The target was a BLUF domain-containing protein, with this sequence: MLVRLLYASRSVDPSPEAIESILAQSRQHNPVSGITGILCYGGGIFLQAIEGGRMQVSELFGHIQKDARHKDVALLHYEEIFERRFGGWTMGQVNLNKLNHSLLLKYSEKPELDPYAVSGKVSLALLEDLMATAAICGRA

The starting design was a 76-residue minibinder: DEDEDEKVVVAEIRKEGDLMVLSIKGKRISKEKDGKDDEYFFFMRPVSPDLSKEELERIREEALRRGKAIFDALFN

Predicted starting complex, target first:
Amino acid sequence: MLVRLLYASRSVDPSPEAIESILAQSRQHNPVSGITGILCYGGGIFLQAIEGGRMQVSELFGHIQKDARHKDVALLHYEEIFERRFGGWTMGQVNLNKLNHSLLLKYSEKPELDPYAVSGKVSLALLEDLMATAAICGRA
Amino acid sequence: DEDEDEKVVVAEIRKEGDLMVLSIKGKRISKEKDGKDDEYFFFMRPVSPDLSKEELERIREEALRRGKAIFDALFN
């Protein structure tokens, strides 16, 4: 059974070194567990969509909630799915606050996005758009 | 290295454990206020470990071209 989970959290240590450590660890863990998705960071906020087996996603989210390197973990969306949406790349990471303005304005009133202030459906649509953009460019 | 804002796109295929992994990374180095590179993406996927060197190099080169297009689509 495949599921998709979306969450936001706030970094405890916003230093570039601490953030890079988290991103690097995420790259190693996800390919091994059959998890696909995208992790965005910007303005002290992590925003992540993950897809995978129900048990693997549940276990990963449990670890995410216990990770002391971030706080205010908010579950924004959870659904059972028929197919992966993030299939062209198994893992993506993007700086959320540097996305071009037209892309951000598609989903937000300002050329910025605060995942705590908008619907989880809005944040998920942005992440799907990012992965679709990367998948289209990543194919011919 | 004191050049203007400059985008750098890199594509690699690396062995990680028993997996062969294709990755692309895009980054724009900025001399602005904080000196940090805030424009950033990274994408990765496994590739078959049975591919020849020639096939791997073709995949890497294609990924590099596509990485430049991804950068423009996300940040320009």

The site centered on a target strand running from Thr90 to Asn95. The binder's third strand paired with it through backbone hydrogen bonds, with side chains resting on the target's Arg27, Trp89 and Val94. The binder's helix and tail reached the target around Lys98 to Asn100 and from Ala134 onward. Every structure here, like every gain, loss or tie, was computed rather than measured.

The first step put tyrosine in place of the binder's Arg28, threonine in place of Met44 and arginine in place of Asn76. Arg28 had no lasting contact, Met44 lay against the target's Arg27, Pro31 and Met91, and Asn76 grazed its Asn100. Basically, the trio pushed predicted binding upward and was carried forward. Thr44 kept the strand pairing but gave up methionine's packing, and the other two added no contacts, so the gain had no obvious explanation.

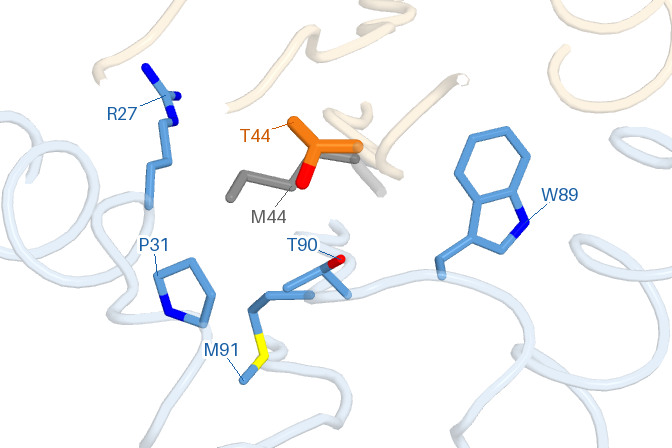
Threonine (orange) in place of Met44 (gray), with the target's Arg27, Pro31, Thr90 and Met91 in blue. The close-ups each come from a single predicted structure, whose polar contacts are dashed; some don't hold up in repeat predictions, and the text doesn't count them.

Next came phenylalanine in place of Tyr40, proline in place of Phe42 and asparagine in place of Arg76. Tyr40 and Phe42 had paired with the backbone of target Asn95 and Gln93, while Arg76 brushed target Asn100. The step was worth a look, because it severely impaired predicted binding. No reliable bound structure emerged. Proline lacks the backbone NH used in strand pairing, making it the likeliest culprit.

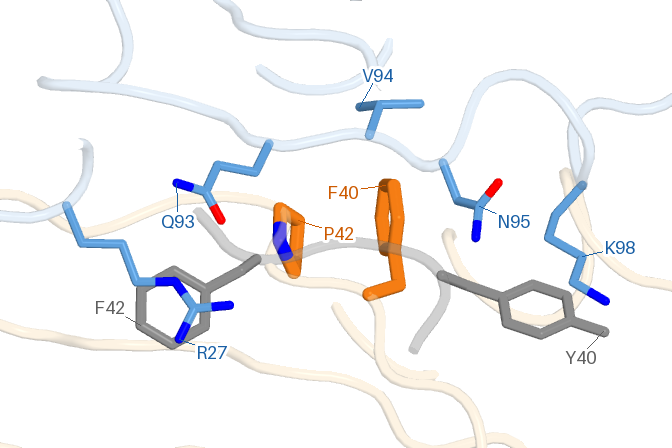
Proline in place of Phe42 and phenylalanine in place of Tyr40, overlaid on the earlier pose beside target Gln93 and Asn95.

Glutamate in place of Arg45 was tried with leucine in place of Pro46 and tryptophan in place of Phe75. On the target, Arg45 had touched Trp89, Pro46 had skimmed Thr90, and Phe75 had nestled among Val94, Lys98 and Leu99. The predicted outcome was a large loss of affinity. Trp75 kept those neighbors and added hydrogen bonds, but the binder's helix lost some of its bonds to target Asn100. The larger ring may have nudged it aside.

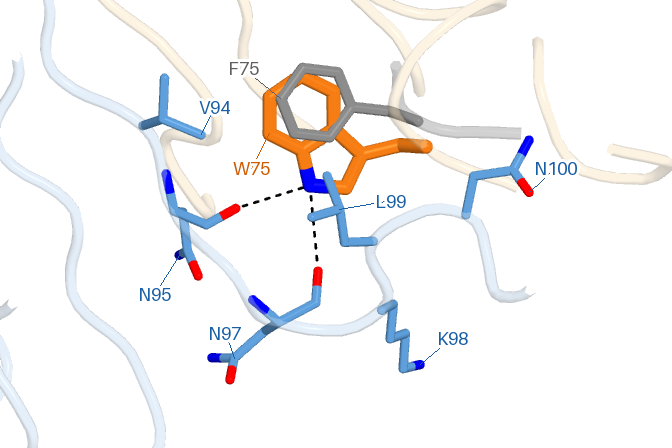
Tryptophan in place of Phe75, with target Val94, Lys98, Leu99 and Asn100.

Another step placed valine at Phe41, which only skirted target Gln93 and Val94, and isoleucine in place of the well-packed Phe75. In the best design so far, this pair seemed unfavorable to modelled binding. Ile75 still met target Lys98 but missed Val94 and Leu99, suggesting that a shorter, branched side chain could not cover the patch.

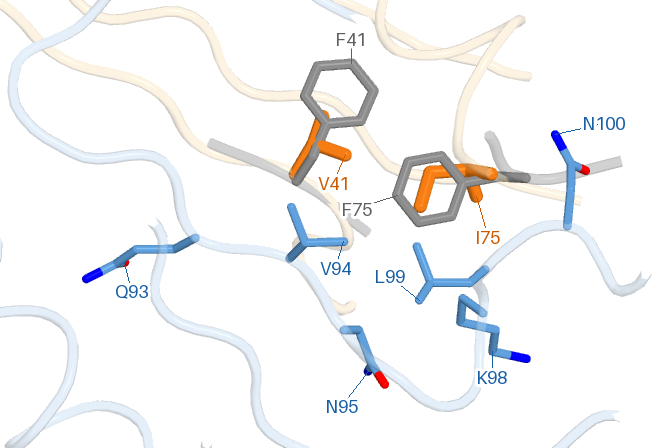
Isoleucine in place of Phe75 and valine in place of Phe41, with target Gln93, Val94, Lys98 and Leu99.

Tyrosine then went in place of Arg45, glutamate in place of Phe75 and leucine in place of Arg76. The old residues had met the target at Trp89, the Val94 patch and, faintly, Asn100. The computed direction for binding was sharply downward. The variant could not be placed with confidence, perhaps because a charged glutamate suited the hydrophobic patch poorly.

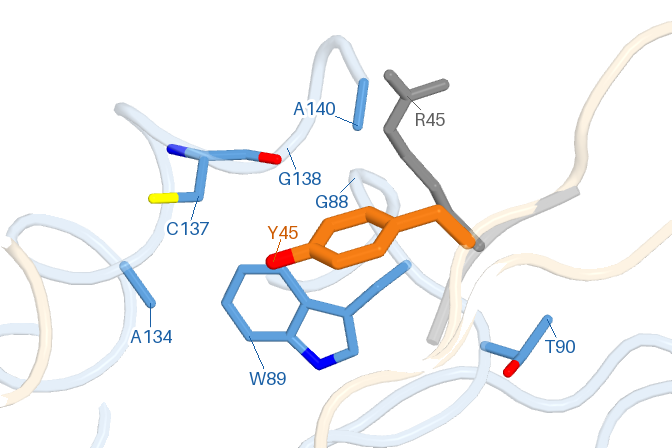
Tyrosine in place of Arg45, with target Gly88, Trp89 and Thr90.

The following step combined tryptophan in place of Tyr40, isoleucine in place of Arg45 and histidine in place of Leu74. Tyr40 had leaned on target Lys98, Arg45 on Trp89, and Leu74 on Leu130 and Thr133. The expected effect on affinity was detrimental. Those contacts survived, and His74 added a hydrogen bond to target Thr133. Partly burying a polar ring may have cost more than that bond repaid.

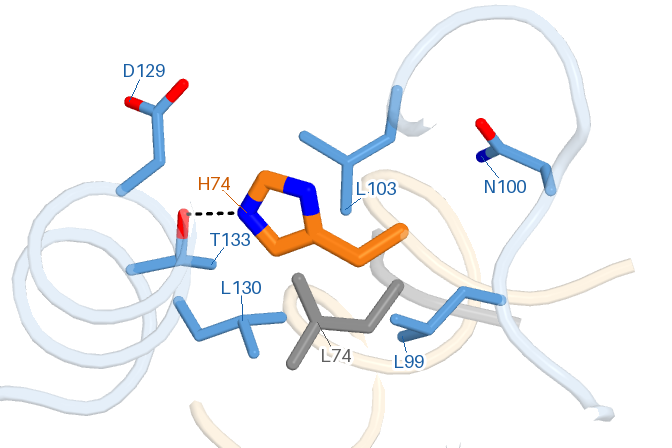
Histidine in place of Leu74, with target Asn100, Leu103, Leu130 and Thr133.

Glutamine in place of Asp38 came with lysine in place of both Phe41 and Ala73. Asp38 had formed a salt bridge with target Lys98, Phe41 had lain near target Val94, and Ala73's backbone had bonded to target Asn100. Basically, these substitutions pushed predicted binding far downward. No dependable complex was available to explain why, though removing an acid and adding positive charges near Lys98 was a plausible cause.

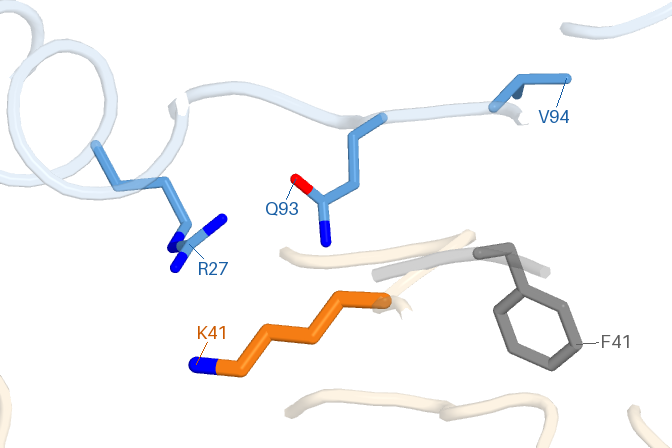
Lysine in place of Phe41, with target Arg27, Gln93 and Val94.

Aspartate in place of Glu39 was paired with histidine in place of Phe43. Glu39 had bridged to the target's Arg27 and sat near its Glu20, while Phe43 covered its Trp89, Gly92, Val94 and Ala134. This pair merited a look, because it greatly weakened computed binding. Asp39 lost the salt bridge and His43 held only Trp89. That largely nonpolar surface probably needed a more hydrophobic partner.

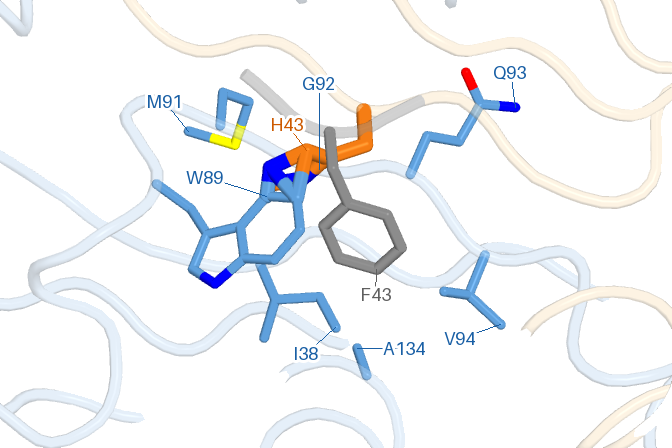
Histidine in place of Phe43, with target Trp89, Gly92, Val94 and Ala134.

Methionine next went in place of both Phe43 and Thr44, with threonine in place of Arg76. Phe43 had filled the space beside target Trp89, Thr44 had offered only backbone bonds, and Arg76 had hardly reached target Asn100. The prediction was essentially no change in affinity, and the variant was not kept. Met43 touched the target's Phe86, Trp89, Gly92 and Ala134, so a flexible hydrophobic chain could apparently stand in for the ring, at least in this combination.

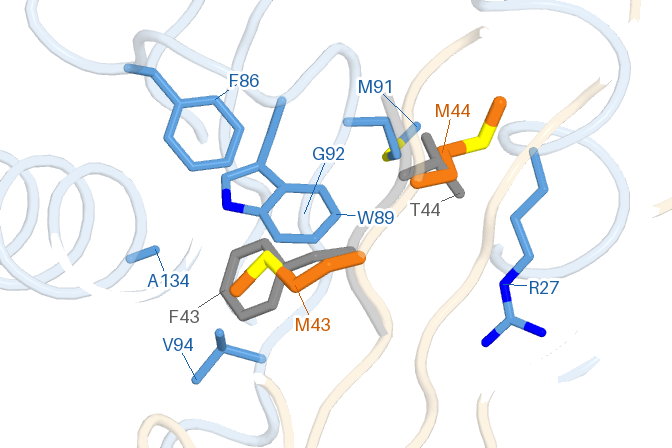
Methionine in place of Phe43 and Thr44, with target Arg27, Phe86, Trp89, Met91 and Ala134.

Methionine in place of Phe43 returned, now with glutamine in place of Phe75. Both rings had rested on target Val94. Together, the substitutions seemed strongly unfavorable to predicted binding. Met43 packed much as before, but Gln75 traded all the ring's packing for a hydrogen bond to the backbone of target Lys98. Given the previous step, glutamine was the stronger suspect.

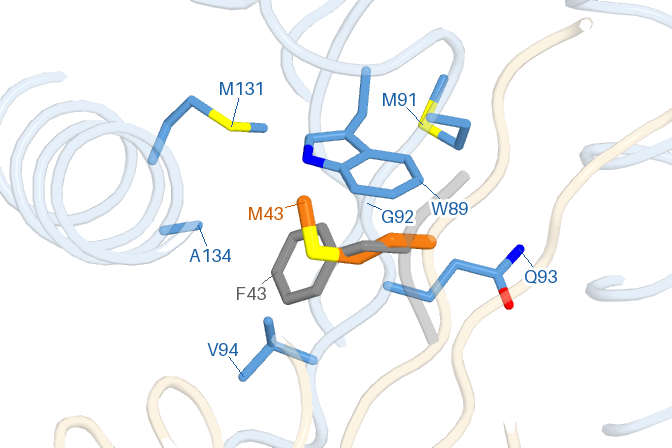
Methionine in place of Phe43, with target Trp89, Gly92, Val94 and Ala134.

Then came arginine in place of Phe41, at the fringe of target Gln93 and Val94, and isoleucine in place of Thr44, the backbone partner of target Thr90 and Met91. In short, modelled binding went steeply downward. There was no trustworthy pose to inspect. As with the earlier lysine, a charge at binder position 41 may have disturbed the fold supporting the strand.

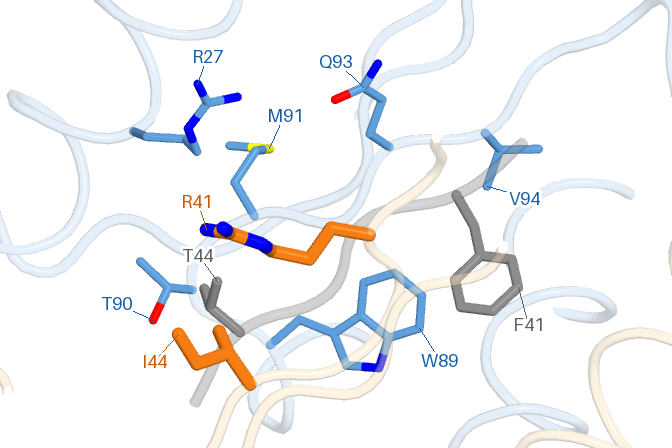
Isoleucine in place of Thr44 and arginine in place of Phe41, with target Thr90, Met91, Gln93 and Val94.

The next step put aspartate in place of Glu2, proline in place of Asp38 and glutamate in place of Phe42. Glu2 had no regular partner, Asp38 had paired with target Lys98, and Phe42 had lain on target Arg27. The computed effect on affinity was harmful. Glu42 gained a salt bridge to Arg27, but Pro38 could make none to Lys98. The new ion pair presumably failed to cover the loss of the old one and the ring's packing.

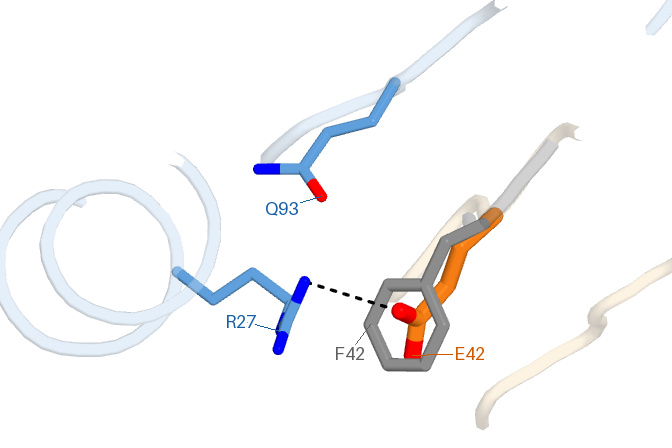
Glutamate in place of Phe42, with target Arg27 and Gln93.

On the binder's helix, valine went in place of Arg66, methionine in place of Ile70 and lysine in place of Ala73. Arg66 had contacted target Cys137 through Arg139, Ile70 had touched target Ala134 and Cys137, and Ala73 had bonded to target Asn100. Basically, this set pushed predicted binding upward, and it became the best design so far. Val66 met target Ile136 and Cys137, while Met70 and Lys73 both reached target Thr133. The helix may have sat more snugly, though no single substitution could be credited. Lys73's presence here also suggested that its companions had caused the earlier loss.

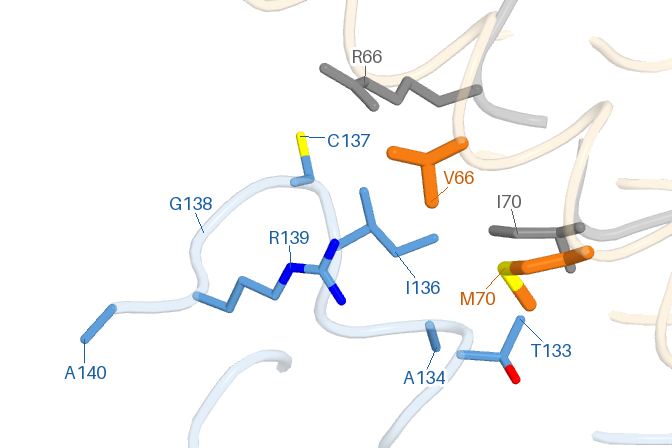
Valine in place of Arg66 and methionine in place of Ile70, with target Thr133, Ala134, Ile136 and Cys137.

That design received leucine in place of Phe42 and isoleucine in place of Phe75, whose rings had covered the target's Arg27 and its Val94 patch, respectively. The pair deserved a look, because it badly impaired expected binding. Leu42 preserved its contacts, whereas Ile75 again lost target Val94 and Leu99, pointing to binder position 75 as the likelier problem.

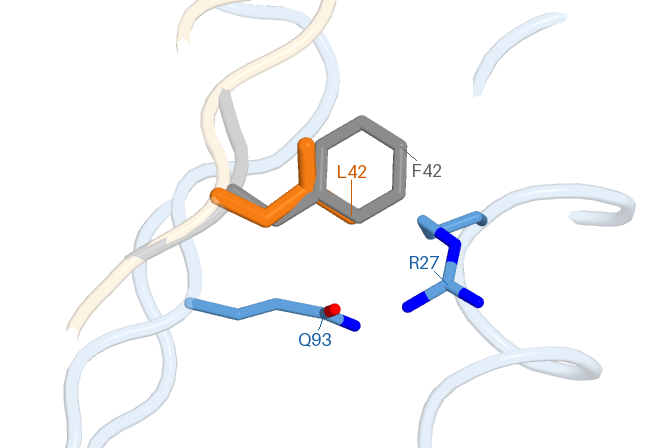
Leucine in place of Phe42, with target Arg27 and Gln93.

Histidine in place of both Phe41 and Leu74 was combined with glutamine in place of Lys73. Phe41 had by now settled against target Val94, Lys73 against Thr133, and Leu74 against Leu130 and Thr133. The predicted result was a steep loss of affinity. His41 gained contacts, but neither Gln73 nor His74 packed against target Thr133. Polar rings were probably poor replacements at these hydrophobic positions.

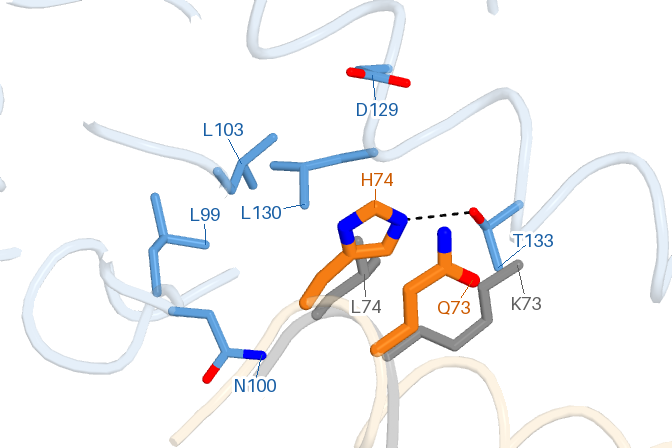
Histidine in place of Leu74 and glutamine in place of Lys73, with target Asn100, Leu103, Leu130 and Thr133.

Another step brought tryptophan in place of Asp38, threonine in place of Tyr40 and isoleucine in place of Thr44. Asp38 and Tyr40 had both engaged target Lys98, and Thr44 had paired with the target strand. In the best design so far, the set appeared unfavorable to computed binding. Trp38 spread over target Ile19, Leu23, Val94 and Asn95, but that new packing may not have made up for the lost salt bridge.

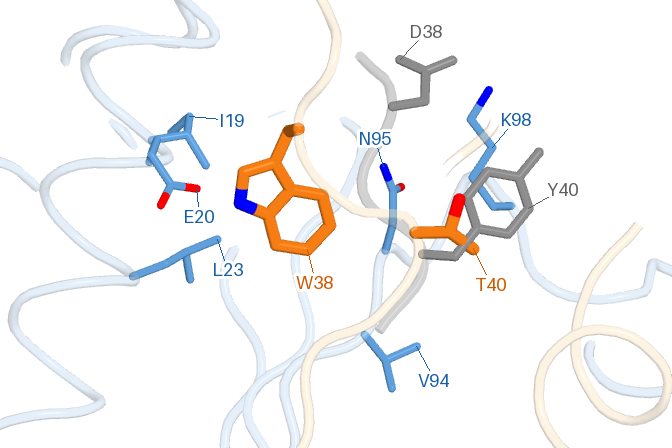
Tryptophan in place of Asp38 and threonine in place of Tyr40, with the old binder overlaid on the new pose beside target Ile19, Leu23 and Lys98.

Asparagine in place of Glu39 followed, along with alanine in place of Tyr40. Glu39 had sat near the target's Glu20, and Tyr40 had bonded to its Asn95 while leaning on its Lys98. The expected effect on affinity was beneficial, and both substitutions were kept. The new residues retained their backbone bonds to Asn95, and the binder's Tyr28 now rested on Lys98. Removing a negative charge near Glu20 plausibly helped, while the ring at position 40 seemed dispensable.

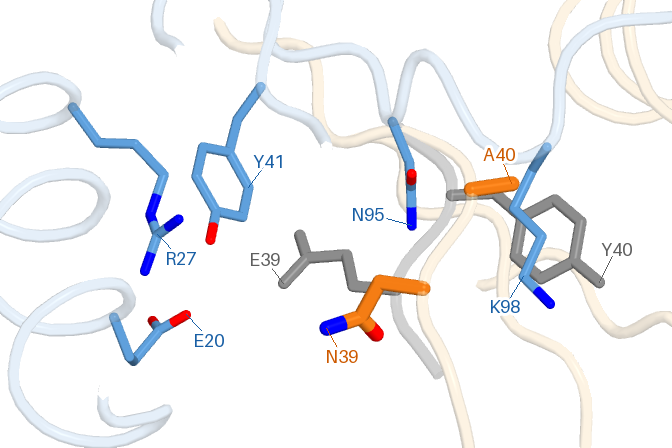
Asparagine in place of Glu39 and alanine in place of Tyr40, with target Glu20, Asn95 and Lys98.

Valine then went in place of Ile24, phenylalanine in place of Asn39 and methionine in place of Phe41. On the target, Ile24 had touched Trp89, Asn39 had bonded to Asn95, and Phe41 had grazed Gln93 and Val94. The direction of predicted binding was downward. Those contacts persisted and Phe39 added packing along target Gln93 to Asn95, so the interface did not explain the drop.

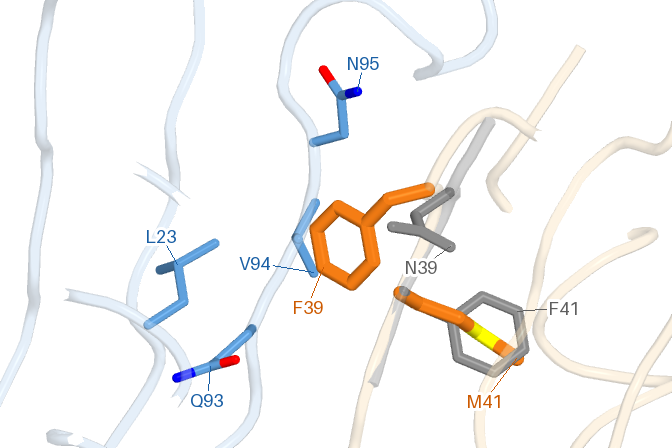
Phenylalanine in place of Asn39 and methionine in place of Phe41, with target Leu23, Gln93, Val94 and Asn95.

The best design overall carried Tyr28, Asn39, Ala40, Thr44, Val66, Met70, Lys73 and Arg76. It had a confidently modelled interface and was predicted to bind far better than the start.

Its sequence was: DEDEDEKVVVAEIRKEGDLMVLSIKGKYISKEKDGKDDNAFFFTRPVSPDLSKEELERIREEALRVGKAMFDKLFR

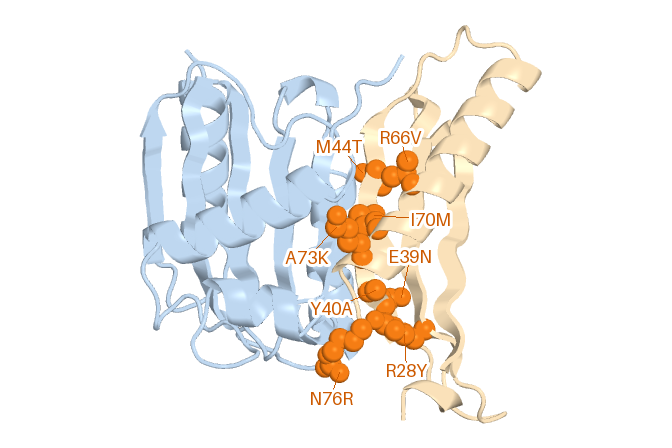
The final complex, with the target pale blue, the binder pale orange and side chains that differ from the start as orange spheres.

For this target, the predictions favored a binder strand whose positions 40, 42 and 44 paired with the backbone of target Asn95, Gln93 and Thr90. Small side chains sufficed at 40 and 44, while 42 did best as phenylalanine against target Arg27. Nearby, they favored aspartate at binder position 38 facing target Lys98, and a neutral asparagine at 39 near target Glu20.

They also favored hydrophobic anchors on the binder: phenylalanine or possibly methionine at 43 against target Trp89 and Ala134, leucine at 74 against target Leu130 and Thr133, and phenylalanine at 75 across target Val94, Lys98 and Leu99. The binder's Val66, Met70 and Lys73 worked well as a set, and its Arg76 ended up hydrogen-bonded along target Asn97 to His101.

The predictions argued against proline in the pairing strand, polar side chains at the anchors, and replacing the binder's Phe75 or Phe41, even though the latter made little contact. Since substitutions always came in groups, these remained inferences. Extra contacts alone were an unreliable guide, as several variants gained them and still lost predicted affinity.